A helical surface that mixes acidic and basic side chains poses an awkward chemical problem: a charge placed to attract one residue may repel its neighbor, and much of the nonpolar surface belongs to the stems of those same charged residues. Such a site occurs on small ribosomal subunit protein uS15 from Dictyoglomus thermophilum, here the target of a nanobody.

Target sequence: MALTKEEKKQIIEKFRLNENDSGSPEVQIALLTERIKRLTEHLKVHKKDYHSRVGLLKMIGRRRKLLKYLQEKDFERYKKLIQELGLRK

Starting nanobody: EVKLVESGGGLVQPGGSLRLSCAASGFTFPKAYLGWYRQTPGKQRDLVADISYYGITSYGDSVKGRFTISRDNTKNTVYLQMNSLKPEDTAVYYCARLVLEIFGIEYYWGQGTQVTVSS

The two are predicted to dock like this:
């Protein structure tokens, strides 16, 4: 479920705050969201891949932490990001 | 009401090509995640391809390099171009809208279109 260099670039370009941003919470959360989506699909077919399931849970936890951080730090950025990701609460 | 209508299925010889279409309504299509899935009797629906509203695609391993998902936001239509078809690609193909959630994905499904690749 690794993102290619080109896929990472596309996601960064879509979600970056400015041309110099490569590591903001928005970018990190967007990259995690794509990885989580891909791993969720993988595990529907490979139900006994417990190693990847642990990885999925870790990524979900990391994304929740970043979302909580962003929500507390800057609620307007948080709202905008959720809308742009299409992530349902 | 979310509505997804697949078309373009049929019978094709191995090595042939087909293009599936899915006409969508009942949601804001340009901001939607969309996908194609397939199912053989007695098995779960498997991811064939999906596409985000910002252009990131992903493919199942068995179709990578042979199938291409695309979308036309002006026609509210998602496509699956299937090349180099094999008997193993025989299945019912479903168009789907995906709604990403914190812990999973909610799916809205079309009725399906049969693709048969004769050996």
């Amino acid at each position: 479920m690794a993102l290619t260099k080109e896929e990472k670039k596309q996601i960064i370009e879509k979600f970056r705050l400015n041309e110099n941003d490569s590591g903001s919470p928005e970018v990190q959360i967007a990259l995690l969201t794509e990885r989580i989506k891909r791993l969720t699909e993988h595990l529907k077919v490979h139900k006994k891949d417990y190693h990847s399931r642990v990885g999925l849970l870790k990524m979900i936890g990391r994304r929740r932490k970043l979302l909580k951080y962003l929500q507390e730090k800057d609620f307007e950025r948080y709202k905008k990001l959720i809308q742009e990701l299409g992530l349902r609460k | 009401e979310v509505k997804l209508v697949e078309s373009g299925g049929g019978l094709v010889q191995p090595g042939g090509s087909l293009r599936l279409s899915c006409a969508a309504s009942g949601f804001t299509f340009p901001k939607a995640y969309l996908g194609w899935y397939r199912q053989t009797p007695g098995k779960q629906r498997d991811l064939v391809a999906d596409i985000s509203y910002y252009g990131i695609t992903s493919y199942g391993d068995s179709v990578k390099g042979r199938f291409t998902i695309s979308r036309d936001n002006t026609k509210n239509t998602v496509y699956l171009q299937m090349n180099s078809l094999k008997p193993e690609d025989t299945a019912v193909y479903y168009c789907a809208r995906l709604v990403l959630e914190i812990f999973g994905i909610e799916y809205y499904w079309g009725q399906g279109t049969q693709v048969t690749v004769s050996s």

All structures and changes in binding are computed predictions, not measurements. Numbering runs sequentially along each chain, and residues belong to the binder unless assigned to the target. Each mutant is compared with the parent sequence, the best design so far, and its edits carry forward only where stated.

The first mutant carries I56L in CDR2, where isoleucine rests against target E7, Q10, I11 and E34. With this edit, predicted binding improves, and I56L enters the parent sequence. Leucine touches the same residues, so the contacts alone do not explain the gain; its branching may simply fit better.

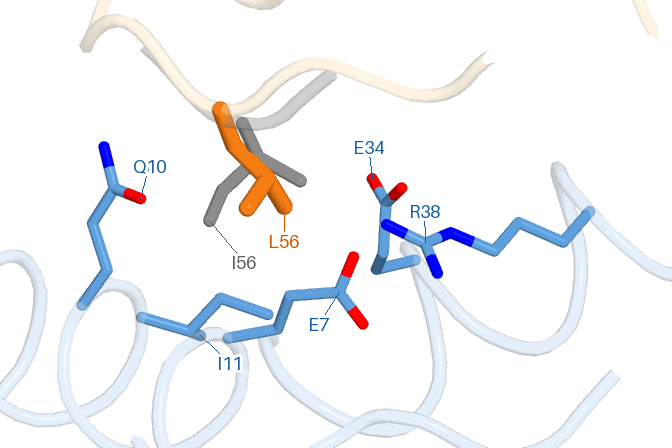
I56L beside target E7, Q10, I11 and E34, with the old side chain gray, the new orange and target residues blue. Dashes in these pictures mark polar contacts in a single prediction; the discussion ignores those that don't recur across predictions.

Next, Y53R, Y54D and L56Y change CDR2 together. Y53 touches target K14 and E84, Y54 lies against target I11, K14 and F15, and L56 covers the patch just described. It seems that the combination is very unfavorable to predicted binding. The model finds no reliable placement for the binder. Lost nonpolar packing is a plausible cause, but no edit can be singled out.

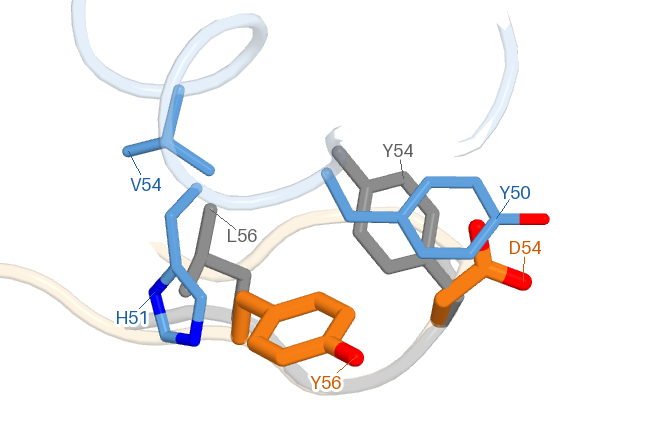
L56Y and Y54D near target Y50, H51 and V54, with the old binder laid onto the new pose.

Y107E replaces a CDR3 tyrosine that hydrogen-bonds to target E41 and K44 and leans on the latter. All told, this variant is predicted to bind more weakly. Glutamate forms a salt bridge with target K44 but also approaches target E41, and that repulsion probably outweighs the attraction.

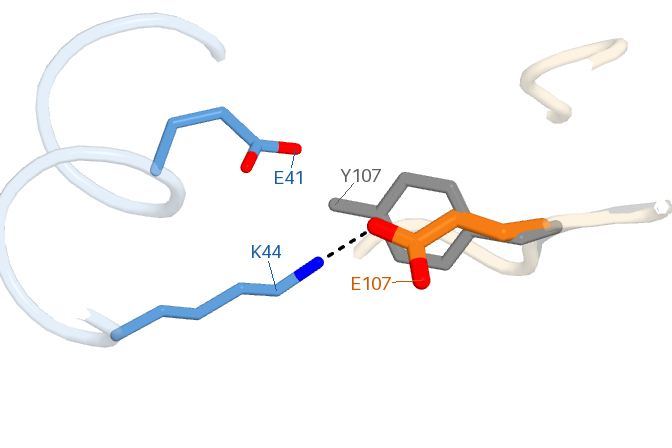
Y107E with target E41 and K44.

I102L, F103D and E106D also fall in CDR3. I102 contacts target R63, R64 and L87 through K89, F103 rests on target I60 and R64, and E106 pairs with target R88. With these edits, modelled binding is essentially unaffected. D103 makes little contact, but L102 keeps the backbone hydrogen bonds and D106 the salt bridge, which may suffice.

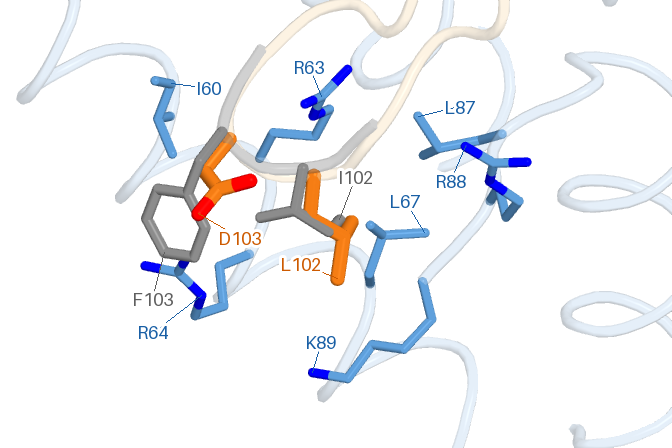
I102L and F103D among target I60, R63, R64, L87 and R88.

In CDR1, Y33R replaces a tyrosine hydrogen-bonded to the backbone of target L85. The edit appears favorable to predicted binding and joins the parent sequence. Arginine forms a salt bridge with target E34, which presumably more than pays for the lost bond and the nearby positive charge of target K37.

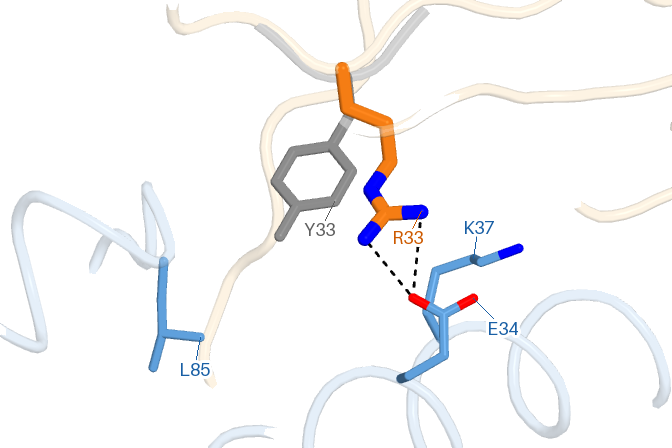
Y33R with target E34, K37 and L85.

The next mutant combines Y53N, V99I and Y107R. Y53 contacts target K14 and E84, V99 in CDR3 touches target R88, and Y107 bonds to target E41 and K44. Overall, the variant is expected to bind much as before. N53 retains a hydrogen bond to the target E84 backbone, I99 still meets target R88, and R107 pairs with target E41 while nearing target K44. Gains and losses may cancel.

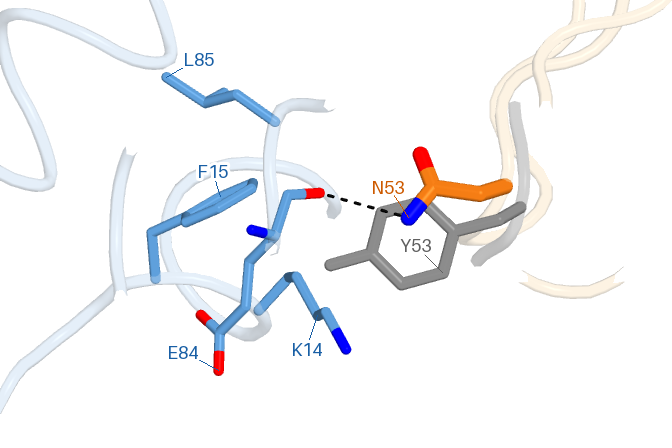
Y53N with target K14, F15, E84 and L85.

K31R alters a CDR1 lysine that only grazes target Q83. On the matter of K31R, predicted binding is little changed. Arginine lies against that glutamine and bonds to its backbone, while E101 loses its salt bridge to target R88. These changes may offset each other, or both may be minor.

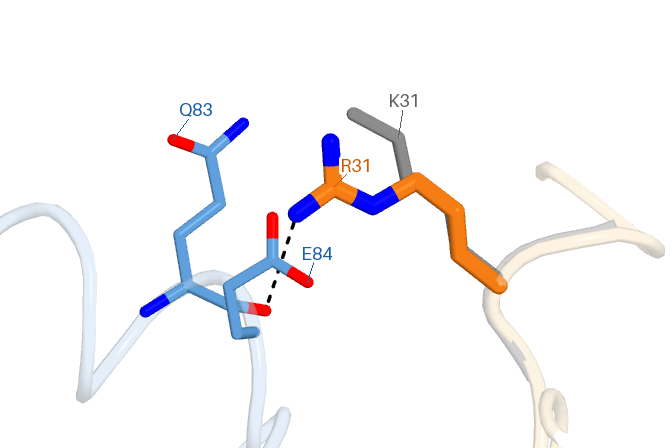
K31R beside target Q83 and E84.

T57Y changes a CDR2 residue whose backbone hydrogen-bonds to target R38. It seems that this edit, placed in the parent sequence, is unfavorable to computed binding. Tyrosine scarcely reaches the target, the bond disappears, and L56 loses contact with target Q10. The bulky ring may displace the loop.

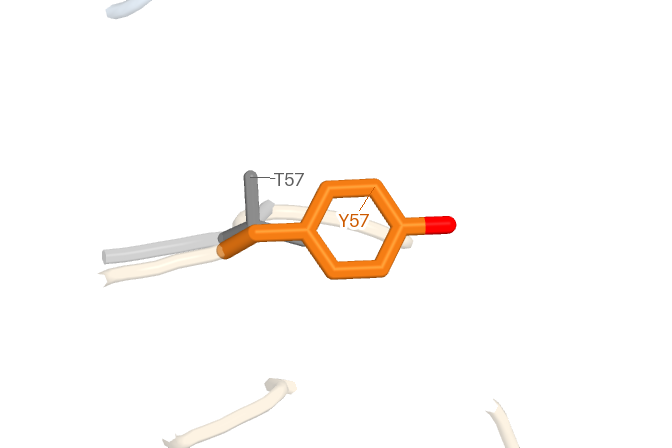
T57Y, with no target residue close enough to be drawn.

I102L now comes alone, at a position that packs against target R64 and L87 and bonds through its backbone to target R63 and R88. All told, the variant binds about as well in the model. Leucine trades target R64 for K89 and keeps the backbone bonds, which probably explains the tolerance.

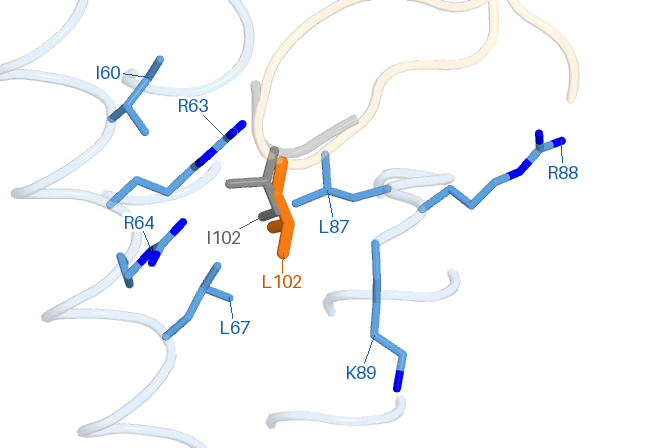
I102L among target R63, R64, L87, R88 and K89.

Y53N is also tried singly, removing the ring that lies on target K14 and E84. Here, predicted binding is essentially unaffected. Asparagine preserves the hydrogen bond to the target E84 backbone, suggesting that this ring is dispensable.

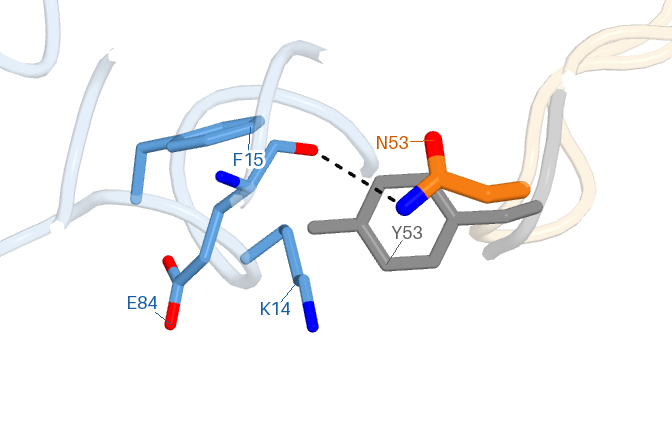
Y53N with target K14, F15 and E84.

S58N, L98I and I102L come together. S58 in CDR2 hydrogen-bonds to target K37, L98 in CDR3 brushes target E41, and I102 bonds to target R63 and R88. The set seems slightly favorable to predicted binding, and all three enter the parent sequence. N58 rests on target R38, I98 has no stable contact, and L102 keeps its backbone bonds. Elsewhere, Y108 gains a hydrogen bond to target R88 and T57 loses its bond to target R38. I102L alone was neutral, and the source of the gain remains unresolved.

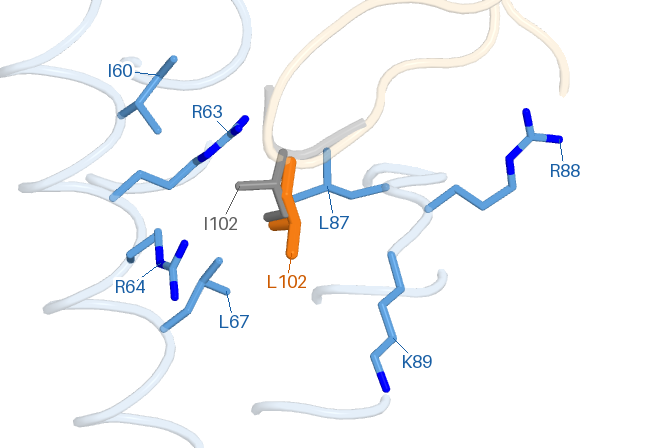
I102L within the triple mutant, near target R63, L87, R88 and K89.

F103D removes a ring that now touches only target I60. On balance, the variant is predicted to bind no differently. Aspartate forms a salt bridge with target R64, perhaps compensating for the lost packing.

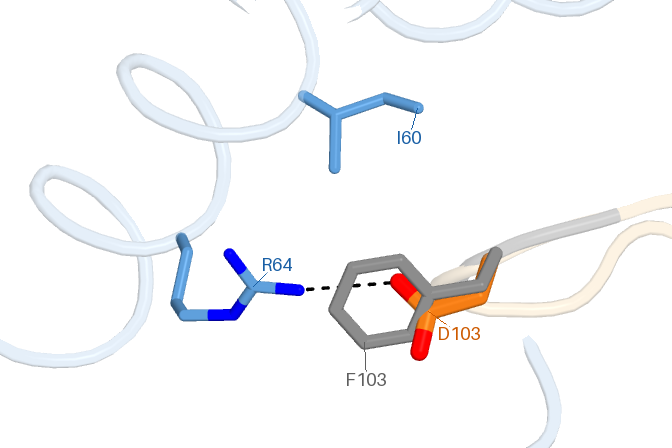
F103D with target I60 and R64.

L100E changes a CDR3 leucine that lies along target K37 and shares a backbone hydrogen bond with target R88. On the matter of L100E, predicted binding suffers. Glutamate keeps these contacts but brings negative charge near target E34, and E101 loses its salt bridge to target R88. Repulsion and the cost of partly burying a carboxylate are likely causes.

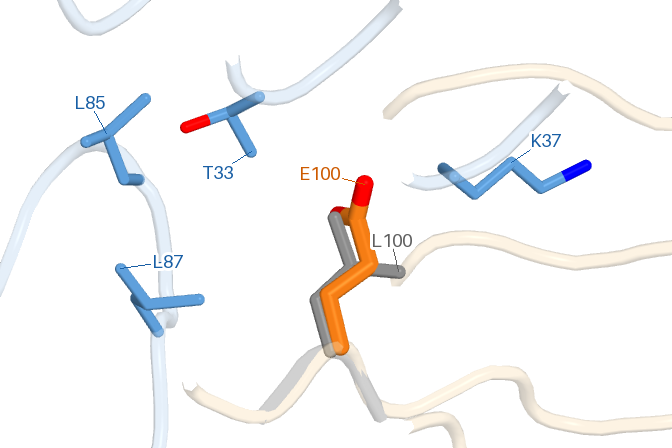
L100E among target T33, K37, L85 and L87.

Y54G removes the side chain covering target K14 and F15. It seems that this edit is highly unfavorable to modelled binding. Glycine hardly reaches target K14, and neighboring Y53 loses its packing there and its bond to the target E84 backbone. The ring probably supplies important nonpolar contact, while glycine may also loosen the loop.

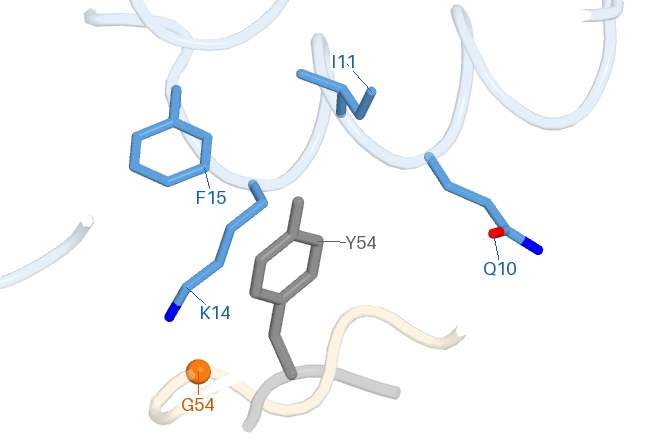
Y54G with target Q10, I11, K14 and F15.

D50E lengthens a CDR2 acid that pairs with target K37 close to target E34 and E41. All told, the variant is expected to bind more weakly. The salt bridge survives, but I105 loses contact with target E41 and Y108 with target R88. Accommodating the extra methylene may shift the interface.

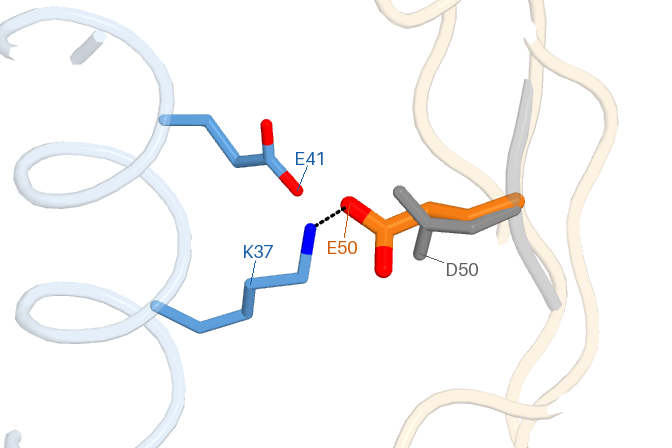
D50E with target K37 and E41.

N58D puts a charge where asparagine rests against target R38. With this edit, computed binding stays about level. Aspartate adds salt bridges to target K37 and R38, but their benefit may be spent on stripping water from the charged groups.

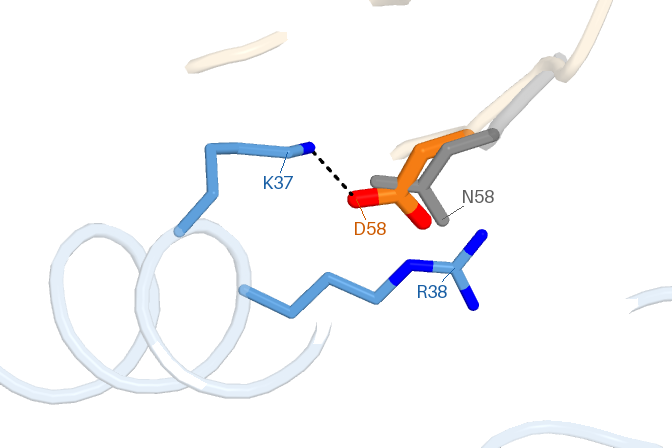
N58D with target K37 and R38.

N58Y instead replaces the asparagine beside target R38 with an aromatic residue. The edit appears inconsequential for predicted binding. Tyrosine lies against the same arginine, suggesting a position with room for varied side chains.

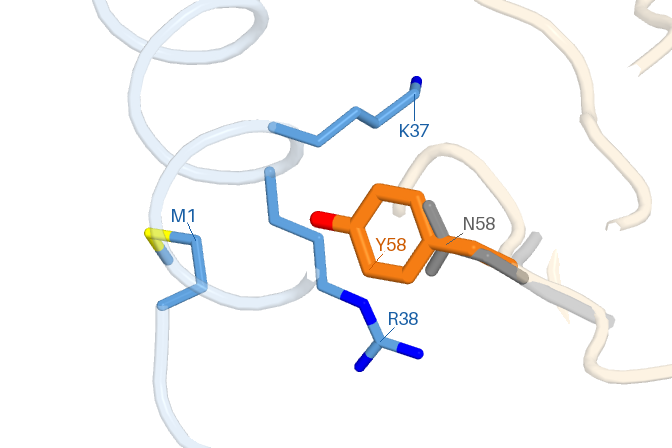
N58Y with target M1, K37 and R38.

L56Q introduces an amide where leucine contacts target E7, Q10, I11 and E34. Overall, this variant is predicted to bind far more weakly. No dependable bound arrangement emerges, so new contacts cannot be assigned. Target I11 and the carbon stems around it probably need a nonpolar partner.

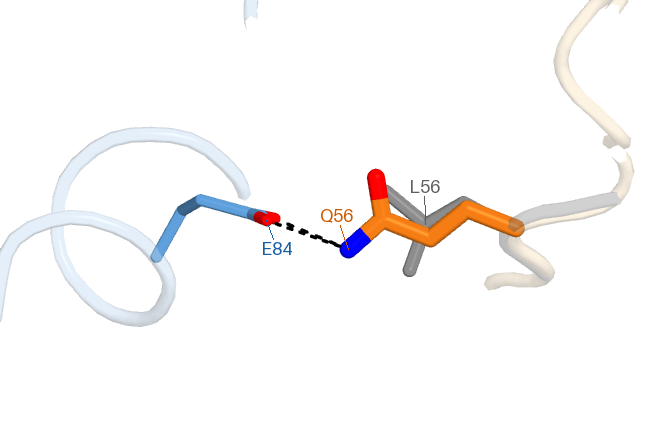
L56Q near target E84, with the old binder laid onto the new pose.

N58D, Y107S and Y108D alter the contact of N58 with target R38 and the hydrogen bonds from Y107 to target E41 and K44 and from Y108 to target R88. As for this combination, predicted binding is about the same. D58 pairs with target K37 and R38, while S107 and D108 make no lasting contact. Either these CDR3 tyrosines contribute little or the new salt bridges compensate.

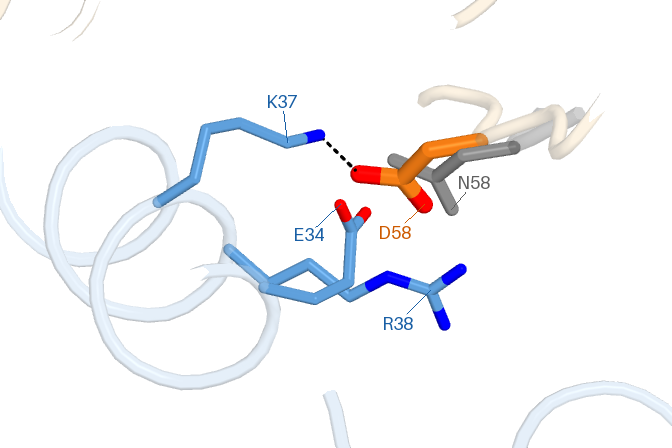
N58D with target E34, K37 and R38.

The best design overall carries Y33R, I56L, S58N, L98I and I102L, and is predicted to bind far better than the starting nanobody.

Final sequence: EVKLVESGGGLVQPGGSLRLSCAASGFTFPKARLGWYRQTPGKQRDLVADISYYGLTNYGDSVKGRFTISRDNTKNTVYLQMNSLKPEDTAVYYCARIVLELFGIEYYWGQGTQVTVSS

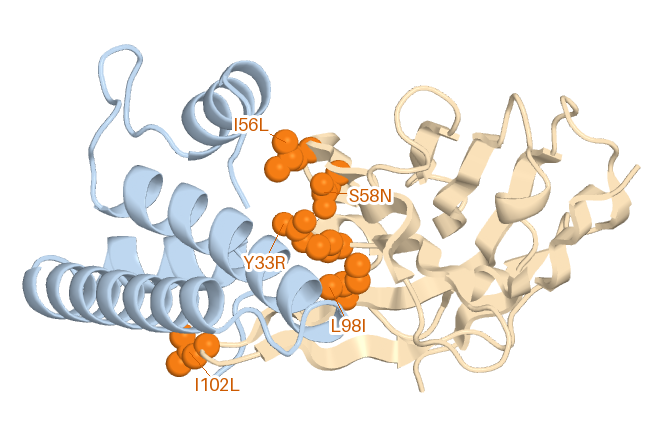
The final complex, with the target pale blue, the binder pale orange and side chains that differ from the start as orange spheres.

The predictions favor, above all, nonpolar packing from CDR2: leucine at position 56 against the patch around target I11, and tyrosine at 54 over target K14 and F15. Charges are favored where they fit closely, with arginine at 33 facing target E34 and the short aspartate at 50 facing target K37. In CDR3, leucine is preferred to glutamate at 100, and backbone hydrogen bonds from 100 and 102 hold target R88. Binder positions 31, 53, 58, 102 and 103 tolerate the single edits tried.

The changes to avoid are a polar residue at 56, loss of the ring at 54, a bulky ring at 57, a longer acid at 50, and glutamate at 100 or 107, near target E34 and E41 respectively. On this mixed surface, a new salt bridge does not by itself ensure stronger predicted binding, so each added charge must be weighed against its neighbors and the packing it replaces.